The target is an OstA-like protein from Flavobacteriales.

Target sequence: MKNLKLLSTFLLVLCSHLIFSQQKSNDDTLNFKGDNSKRNLKEKITVFTGNVSLSSKSISFENAEKVIVDEKANEVKIYKPQNFKIIHVEGLSKTGKNPEDVIIYNTKTKIVSI

Starting minibinder: MEDFKELAERFKRELKTYFKSKGMKVNFVLKLAPPDPNDDTEYAYLSGEFKNKGTPRRAFLRFDRKAMERFLQ

Here is the predicted structure of the unmutated complex.
Amino acid sequence: MKNLKLLSTFLLVLCSHLIFSQQKSNDDTLNFKGDNSKRNLKEKITVFTGNVSLSSKSISFENAEKVIVDEKANEVKIYKPQNFKIIHVEGLSKTGKNPEDVIIYNTKTKIVSI
Amino acid sequence: MEDFKELAERFKRELKTYFKSKGMKVNFVLKLAPPDPNDDTEYAYLSGEFKNKGTPRRAFLRFDRKAMERFLQ
Repeated sequence: MKNLKLLSTFLLVLCSHLIFSQQKSNDDTLNFKGDNSKRNLKEKITVFTGNVSLSSKSISFENAEKVIVDEKANEVKIYKPQNFKIIHVEGLSKTGKNPEDVIIYNTKTKIVSI
Repeated sequence: MEDFKELAERFKRELKTYFKSKGMKVNFVLKLAPPDPNDDTEYAYLSGEFKNKGTPRRAFLRFDRKAMERFLQ
């Protein structure tokens, strides 16, 4: 009885993963490359440092000094990127007098702020 | 509805004015995408450099009508 329940539960989880994978929405998955990363699980913040790069459907860049991913704010802060490209975004916004050489990408709205 | 070329030229001017107000020197070249039989969306490209304190950074930016209009509002 217990073994049949465990097997059934395991199969349901596998099926859920397969169905979810096939029905994947067109979310732009961001896979950063960098020399180091550090994640704060409590605050849901990831900091990438050292020659940070990204290639995505929306934006791309090379050799950024630092990238801060704030999952709670849906923001990616990109510090001093090279060869910054806008490929497909919903808009461009103004940051005003915010720090120089930082670009903010909102992953929910798909708006780039510079 | 504003002509796409005129919109893109206005967007380039306003973006340049915005960067200048931040103390940045910009040198963008505007090009319009050639027609694509598989995609009737019109695109404008801004490419070039912007620099602050003499450290130039390259950018290649592509915009459709909606993105440019959102900036200009």

All structures and binding outcomes here are computed predictions, not measurements.

## Variant 1

Problem: What does L15→E/L61→G, in the binder's helix 1 and strand 3, do to predicted affinity?

Solution: It falls sharply, and no reliable complex emerges. L15 only grazed target L92, while L61 rested against target I86. Removing either leucine might disrupt hydrophobic packing. The starting design remains the parent sequence.

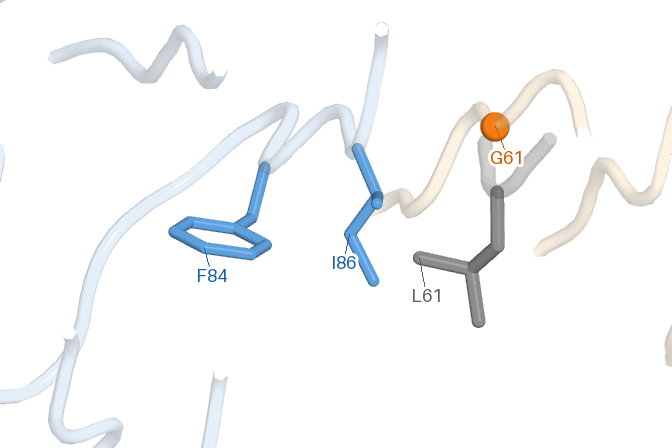
L61→G beside target F84 and I86, with the old side chain gray, the new one orange and target residues blue. Here and below, any dashes link polar atoms that lie close in one sampled model; only those that persist from model to model count as bonds in the text.

## Variant 2

Problem: How does F11→M/R57→Y, in helix 1 and strand 3, compare?

Solution: It is far inferior by the score and is discarded. F11 lay against target L92, and R57 formed a salt bridge with target D101. Tyrosine cannot supply that charge, but with the pose uncertain, neither mutation can be singled out.

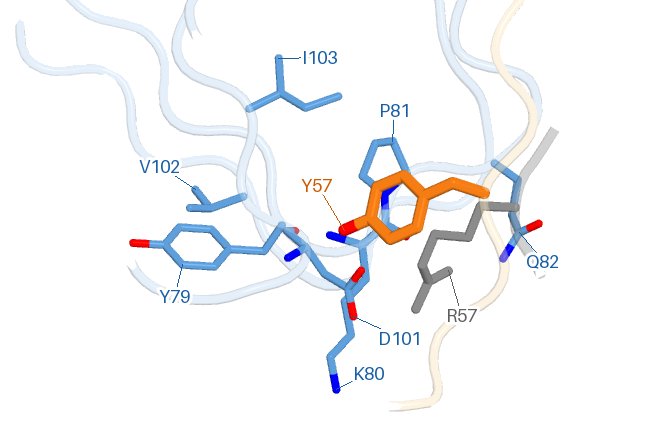
R57→Y, overlaid on the parent's pose, near target K80 and D101.

## Variant 3

Problem: What follows from Y18→Q in helix 1?

Solution: Predicted affinity decreases greatly, with no dependable pose, so Y18 stays. The tyrosine packs against target K94 and I114 and hydrogen-bonds to the target backbone at T95, G96 and I114. Glutamine may be too small to do both jobs.

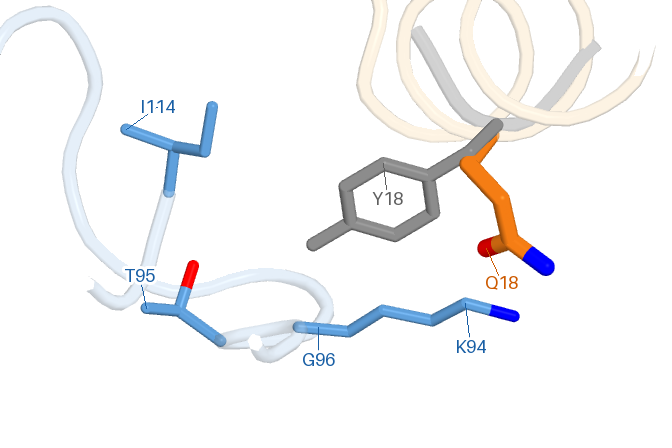
Y18→Q, overlaid on the parent's pose, near target K94, T95, G96 and I114.

## Variant 4

Problem: How does A67→V in helix 2 fare?

Solution: Predicted affinity rises sharply, making this the parent sequence. Alanine only skimmed the target, whereas valine settles against target V89, E90 and G91. Its extra methyl groups probably fill a gap beside this turn.

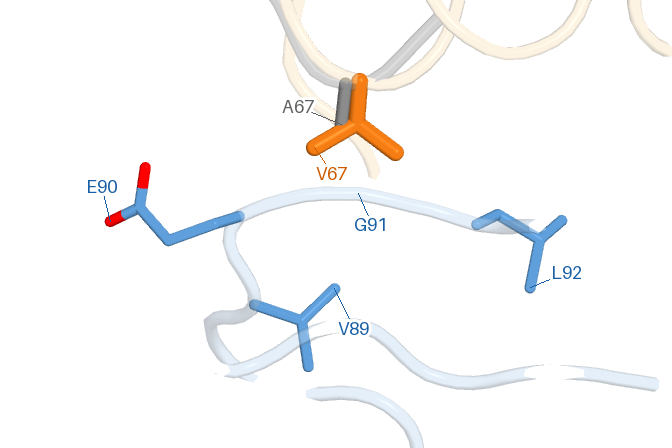
A67→V beside target V89, E90, G91 and L92.

## Variant 5

Problem: What does Y18→H do in helix 1?

Solution: Predicted affinity holds about level, and the parent is kept. Histidine still packs against target K94 and I114 and hydrogen-bonds to the I114 backbone. The lost bonds to target T95 and G96 appear dispensable here.

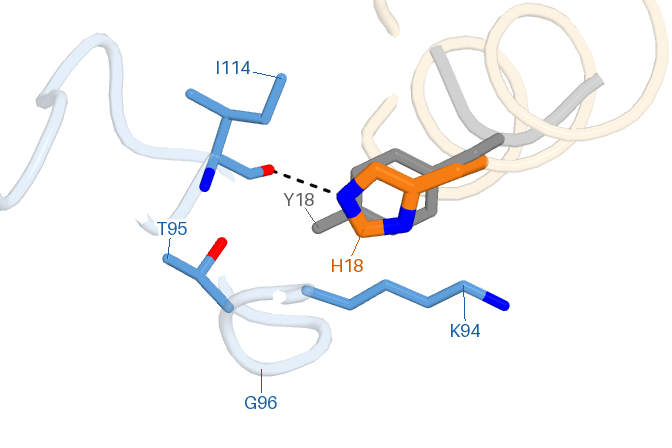
Y18→H beside target K94, T95, G96 and I114.

## Variant 6

Problem: What comes of M24→K/R70→H, in a loop and helix 2?

Solution: Predicted affinity increases, and both mutations carry forward. M24 had no stable contact, but K24 forms a salt bridge with target D101. H70 gives up arginine's salt bridge and hydrogen bond to target E90, instead lying against target G91, S93 and I111 and bonding to the L92 backbone. Either change could explain the gain.

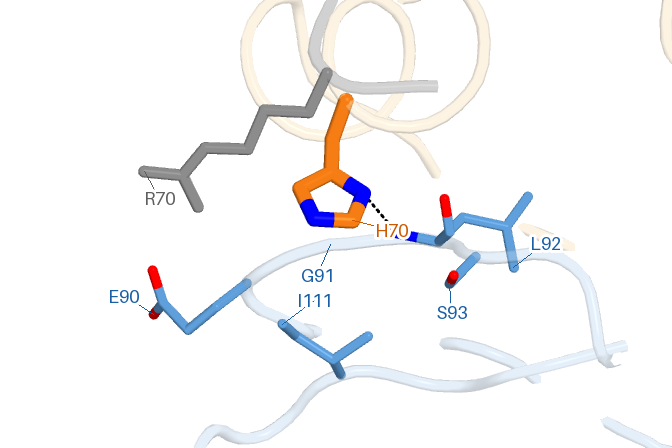
R70→H beside target E90, G91, L92, S93 and I111.

## Variant 7

Problem: How does R58→K/F63→W, both in strand 3, compare?

Solution: Predicted affinity falls steeply, and the pair is dropped. W63 touches target I86 and L92, as phenylalanine did. However, K58 loses the backbone hydrogen bonds to target N83 and F84, and binder F60 loses those to target F84 and I86. The bulkier tryptophan may pry the strands apart, though K58 could also be responsible.

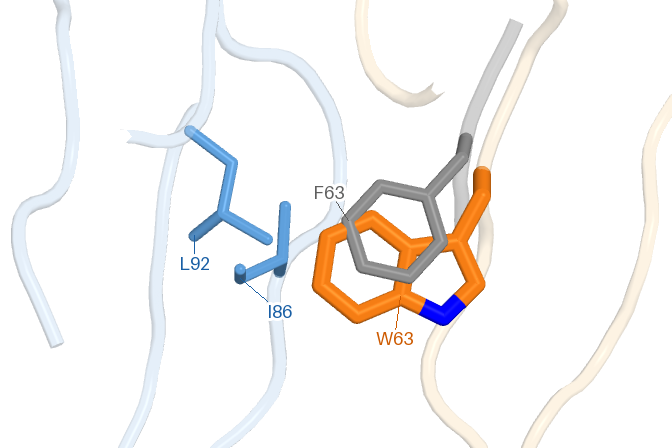
F63→W beside target I86 and L92.

## Variant 8

Problem: What is the effect of L61→M/F71→D, in strand 3 and helix 2?

Solution: The variant is far inferior by the score, so the parent stands. M61 still meets target I86, and D71 adds a salt bridge to target K94. That probably compensates poorly for removing a ring from target L92. Binder H70 also loses its packing against target S93 and I111.

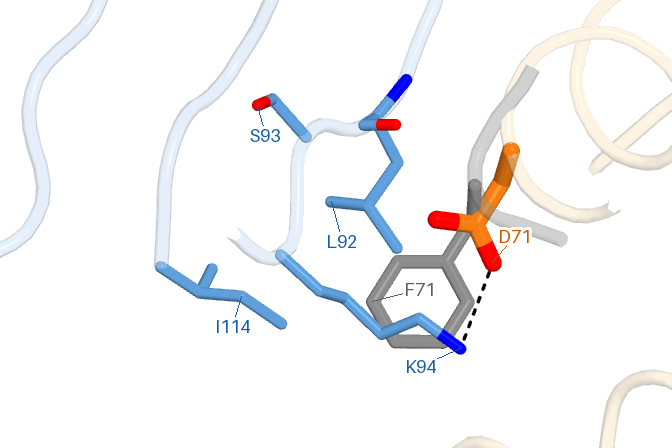
F71→D beside target L92, S93, K94 and I114.

## Variant 9

Problem: What happens with A59→Y/R62→K in strand 3?

Solution: Predicted affinity rises, and this becomes the parent sequence. A59 only brushed target F84, while Y59 reaches target I114. K62 keeps the backbone pairing with target I86 but loses arginine's hydrogen bond to target I87. The added aromatic packing is a plausible cause, although the mutations are not separated.

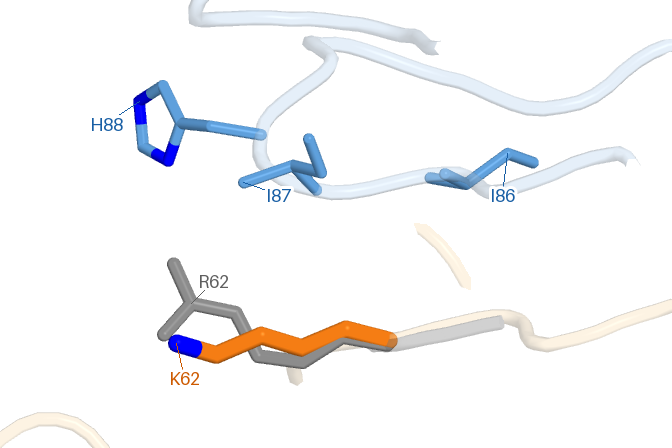
R62→K beside target I86, I87 and H88.

## Variant 10

Problem: How does F71→D fare alone in helix 2?

Solution: Predicted affinity decreases, so F71 stays. Phenylalanine packed against target L92 and K94 and made a backbone hydrogen bond with L92, whereas aspartate hardly reaches L92. Binder L72 moves onto both residues, apparently without making up for the ring.

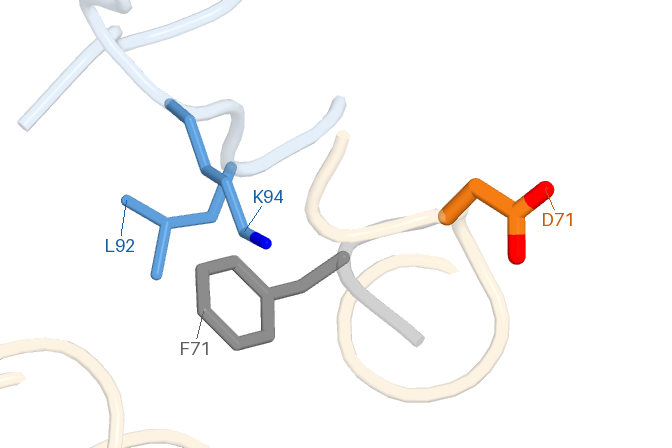
F71→D beside target L92 and K94.

## Variant 11

Problem: What does M1→S/L61→F, at the N-terminus and in strand 3, do?

Solution: Predicted affinity is essentially unchanged, and neither mutation is kept. Position 1 stays out of contact. F61 adds target F84 to its contact with I86, but binder Y59 leaves target I114 and binder F71 loses its backbone bond, perhaps offsetting the addition.

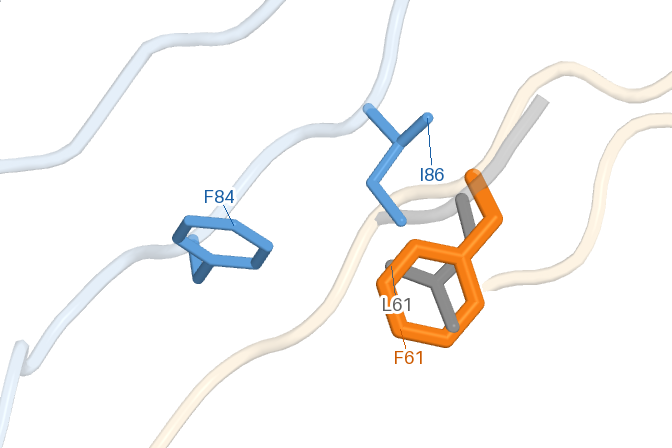
L61→F beside target F84 and I86.

## Variant 12

Problem: How does Y18→R in helix 1 compare?

Solution: It is comparable by the score, and Y18 remains. Arginine stops packing against target I114 but, like histidine, retains the hydrogen bond to its backbone and the packing against target K94. Those shared contacts may be what matters. Glutamine was tried in an earlier parent, so that comparison is imperfect.

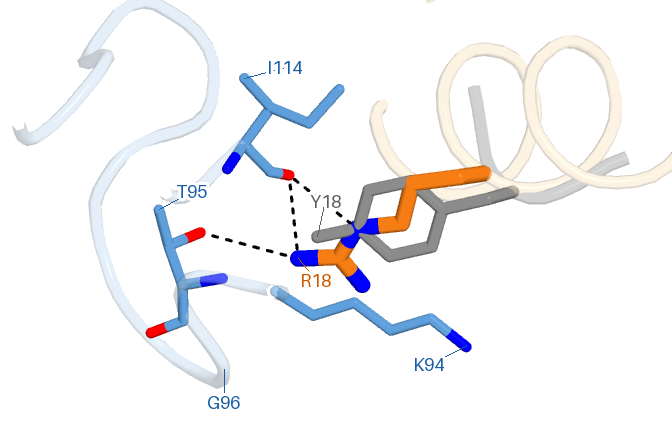
Y18→R beside target K94, T95, G96 and I114.

## Variant 13

Problem: What follows from M1→S/N38→E, at the N-terminus and in a loop?

Solution: Predicted affinity stays about the same, as neither position has a lasting target contact before or after. The parent is retained.

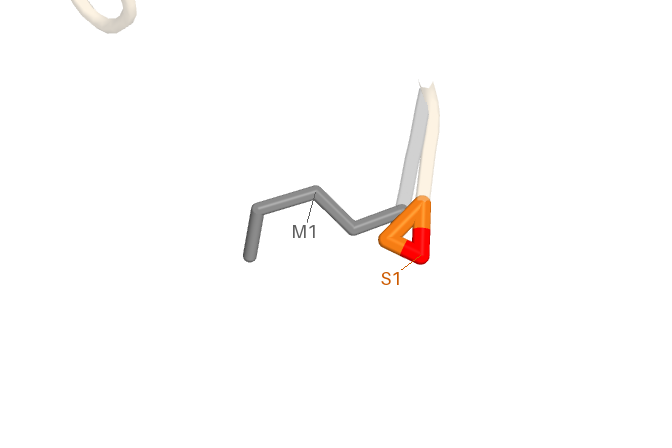
M1→S, with no target residue close enough to draw.

## Variant 14

Problem: How does F11→I/P56→T, in helix 1 and a loop, fare?

Solution: The two designs are similar by the score, so the parent stays. I11 loses contact with target L92, and T56 grazes target Q82 as proline did. The F11 contact therefore seems expendable in this parent.

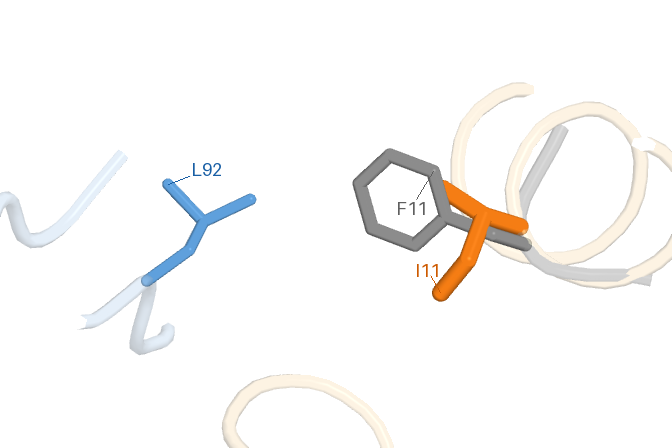
F11→I near target L92.

## Variant 15

Problem: What does the loop mutation T41→I do?

Solution: Predicted affinity holds steady, and the mutation is not adopted. Neither side chain engages the target, so the added hydrophobic surface has no partner there.

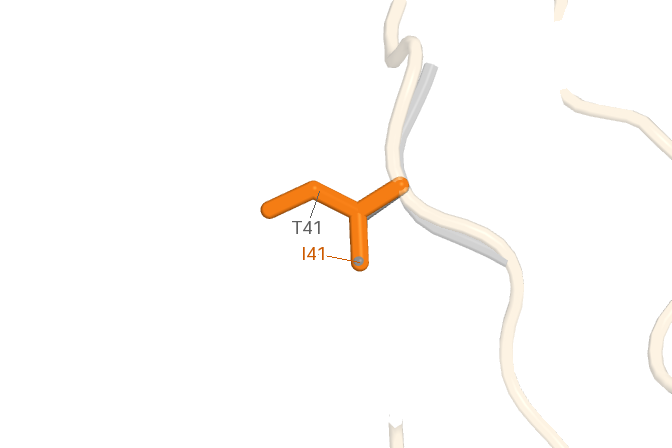
T41→I, with no target residue close enough to draw.

## Variant 16

Problem: What comes of F71→Y in helix 2?

Solution: Predicted affinity is much the same, and F71 stays. Tyrosine packs against target L92 and K94, though the backbone bond to L92 disappears. Together with the aspartate results, this suggests the ring matters more than that bond.

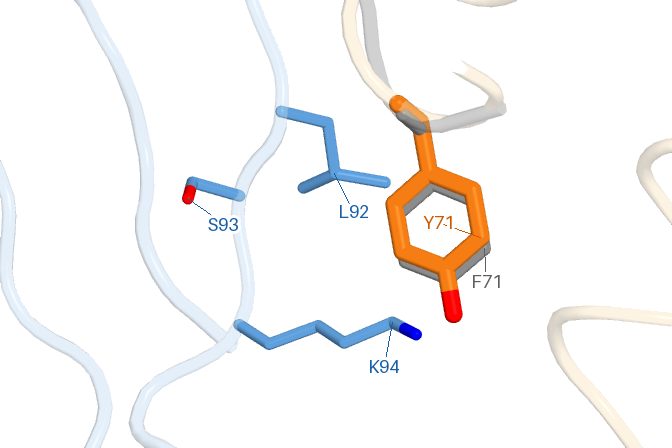
F71→Y beside target L92, S93 and K94.

## Variant 17

Problem: How does Y59→S/H70→F, in strand 3 and helix 2, compare?

Solution: Predicted affinity falls sharply, and both are discarded. S59 no longer reaches target I114. F70 still packs against target G91 and I111, but its ring cannot form histidine's hydrogen bond to the target L92 backbone. Binder F71 loses its bond to L92 too. Either mutation, or both, could be responsible.

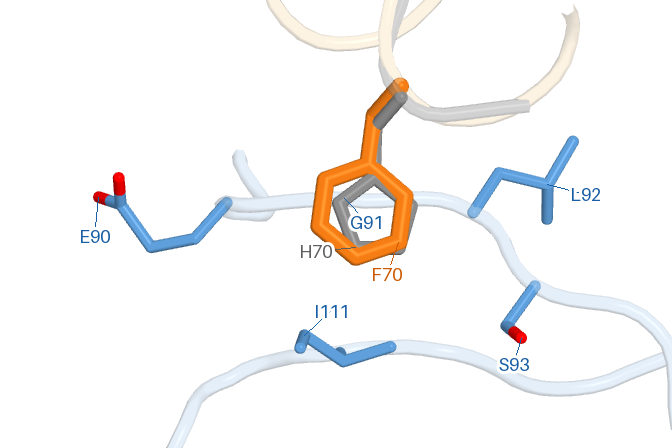
H70→F beside target E90, G91, L92, S93 and I111.

## Variant 18

Problem: What is the effect of F60→L in strand 3?

Solution: Predicted affinity is about equal, so F60 is retained. Leucine preserves the packing against target K85 and the hydrogen bonds with target F84 and I86. Those bonds come from the backbone, which probably explains the tolerance.

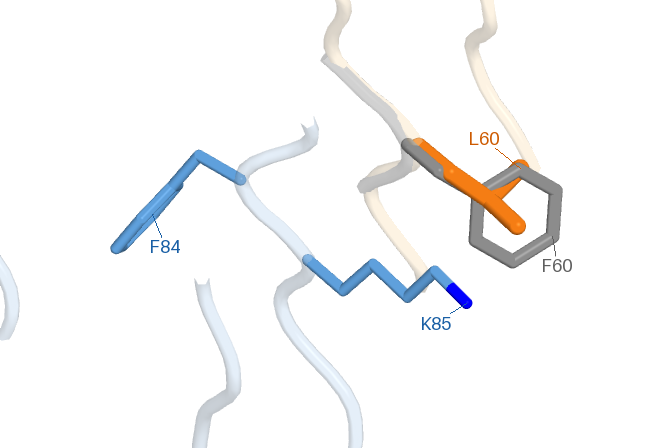
F60→L beside target F84 and K85.

## What the target wants

The best design is variant 9, carrying M24→K/A59→Y/R62→K/A67→V/R70→H. Its predicted affinity is far above that of the start, and its interface is modelled with confidence.

Final sequence: MEDFKELAERFKRELKTYFKSKGKKVNFVLKLAPPDPNDDTEYAYLSGEFKNKGTPRRYFLKFDRKVMEHFLQ

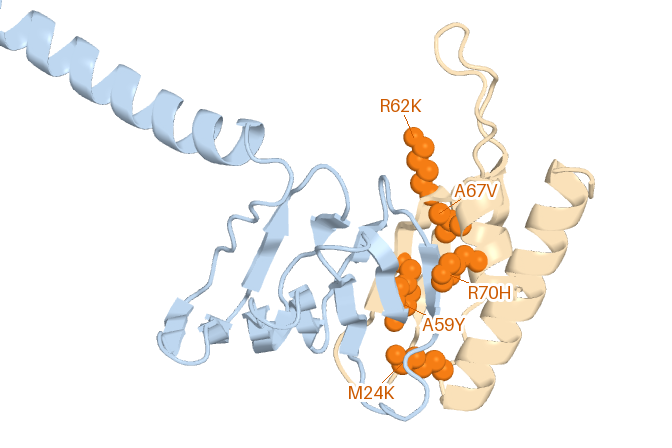
The final complex, with the target pale blue, the binder pale orange and side chains that differ from the start as orange spheres.

The predictions favor a binder strand that pairs with target F84 and I86 through the backbone of binder positions 58, 60 and 62. Hydrophobic side chains support it: leucine or phenylalanine at 61 against target I86, and phenylalanine at 63 against target I86 and L92.

In helix 2, they favor valine at 67 against target V89 to G91, the clearest single gain, and an aromatic ring at 71 over target L92 and K94. In helix 1, position 18 suits tyrosine, histidine or arginine, each of which packs against target K94 and hydrogen-bonds to the I114 backbone.

The best design also places K24 and R57 by target D101, Y59 against target I114, and H70 at the target L92 backbone, although none was tested alone.

The predictions argue against glutamine at 18, aspartate at 71, and changes that loosen the strand pairing. Mutations away from the interface, at binder positions 1, 38 and 41, make little predicted difference.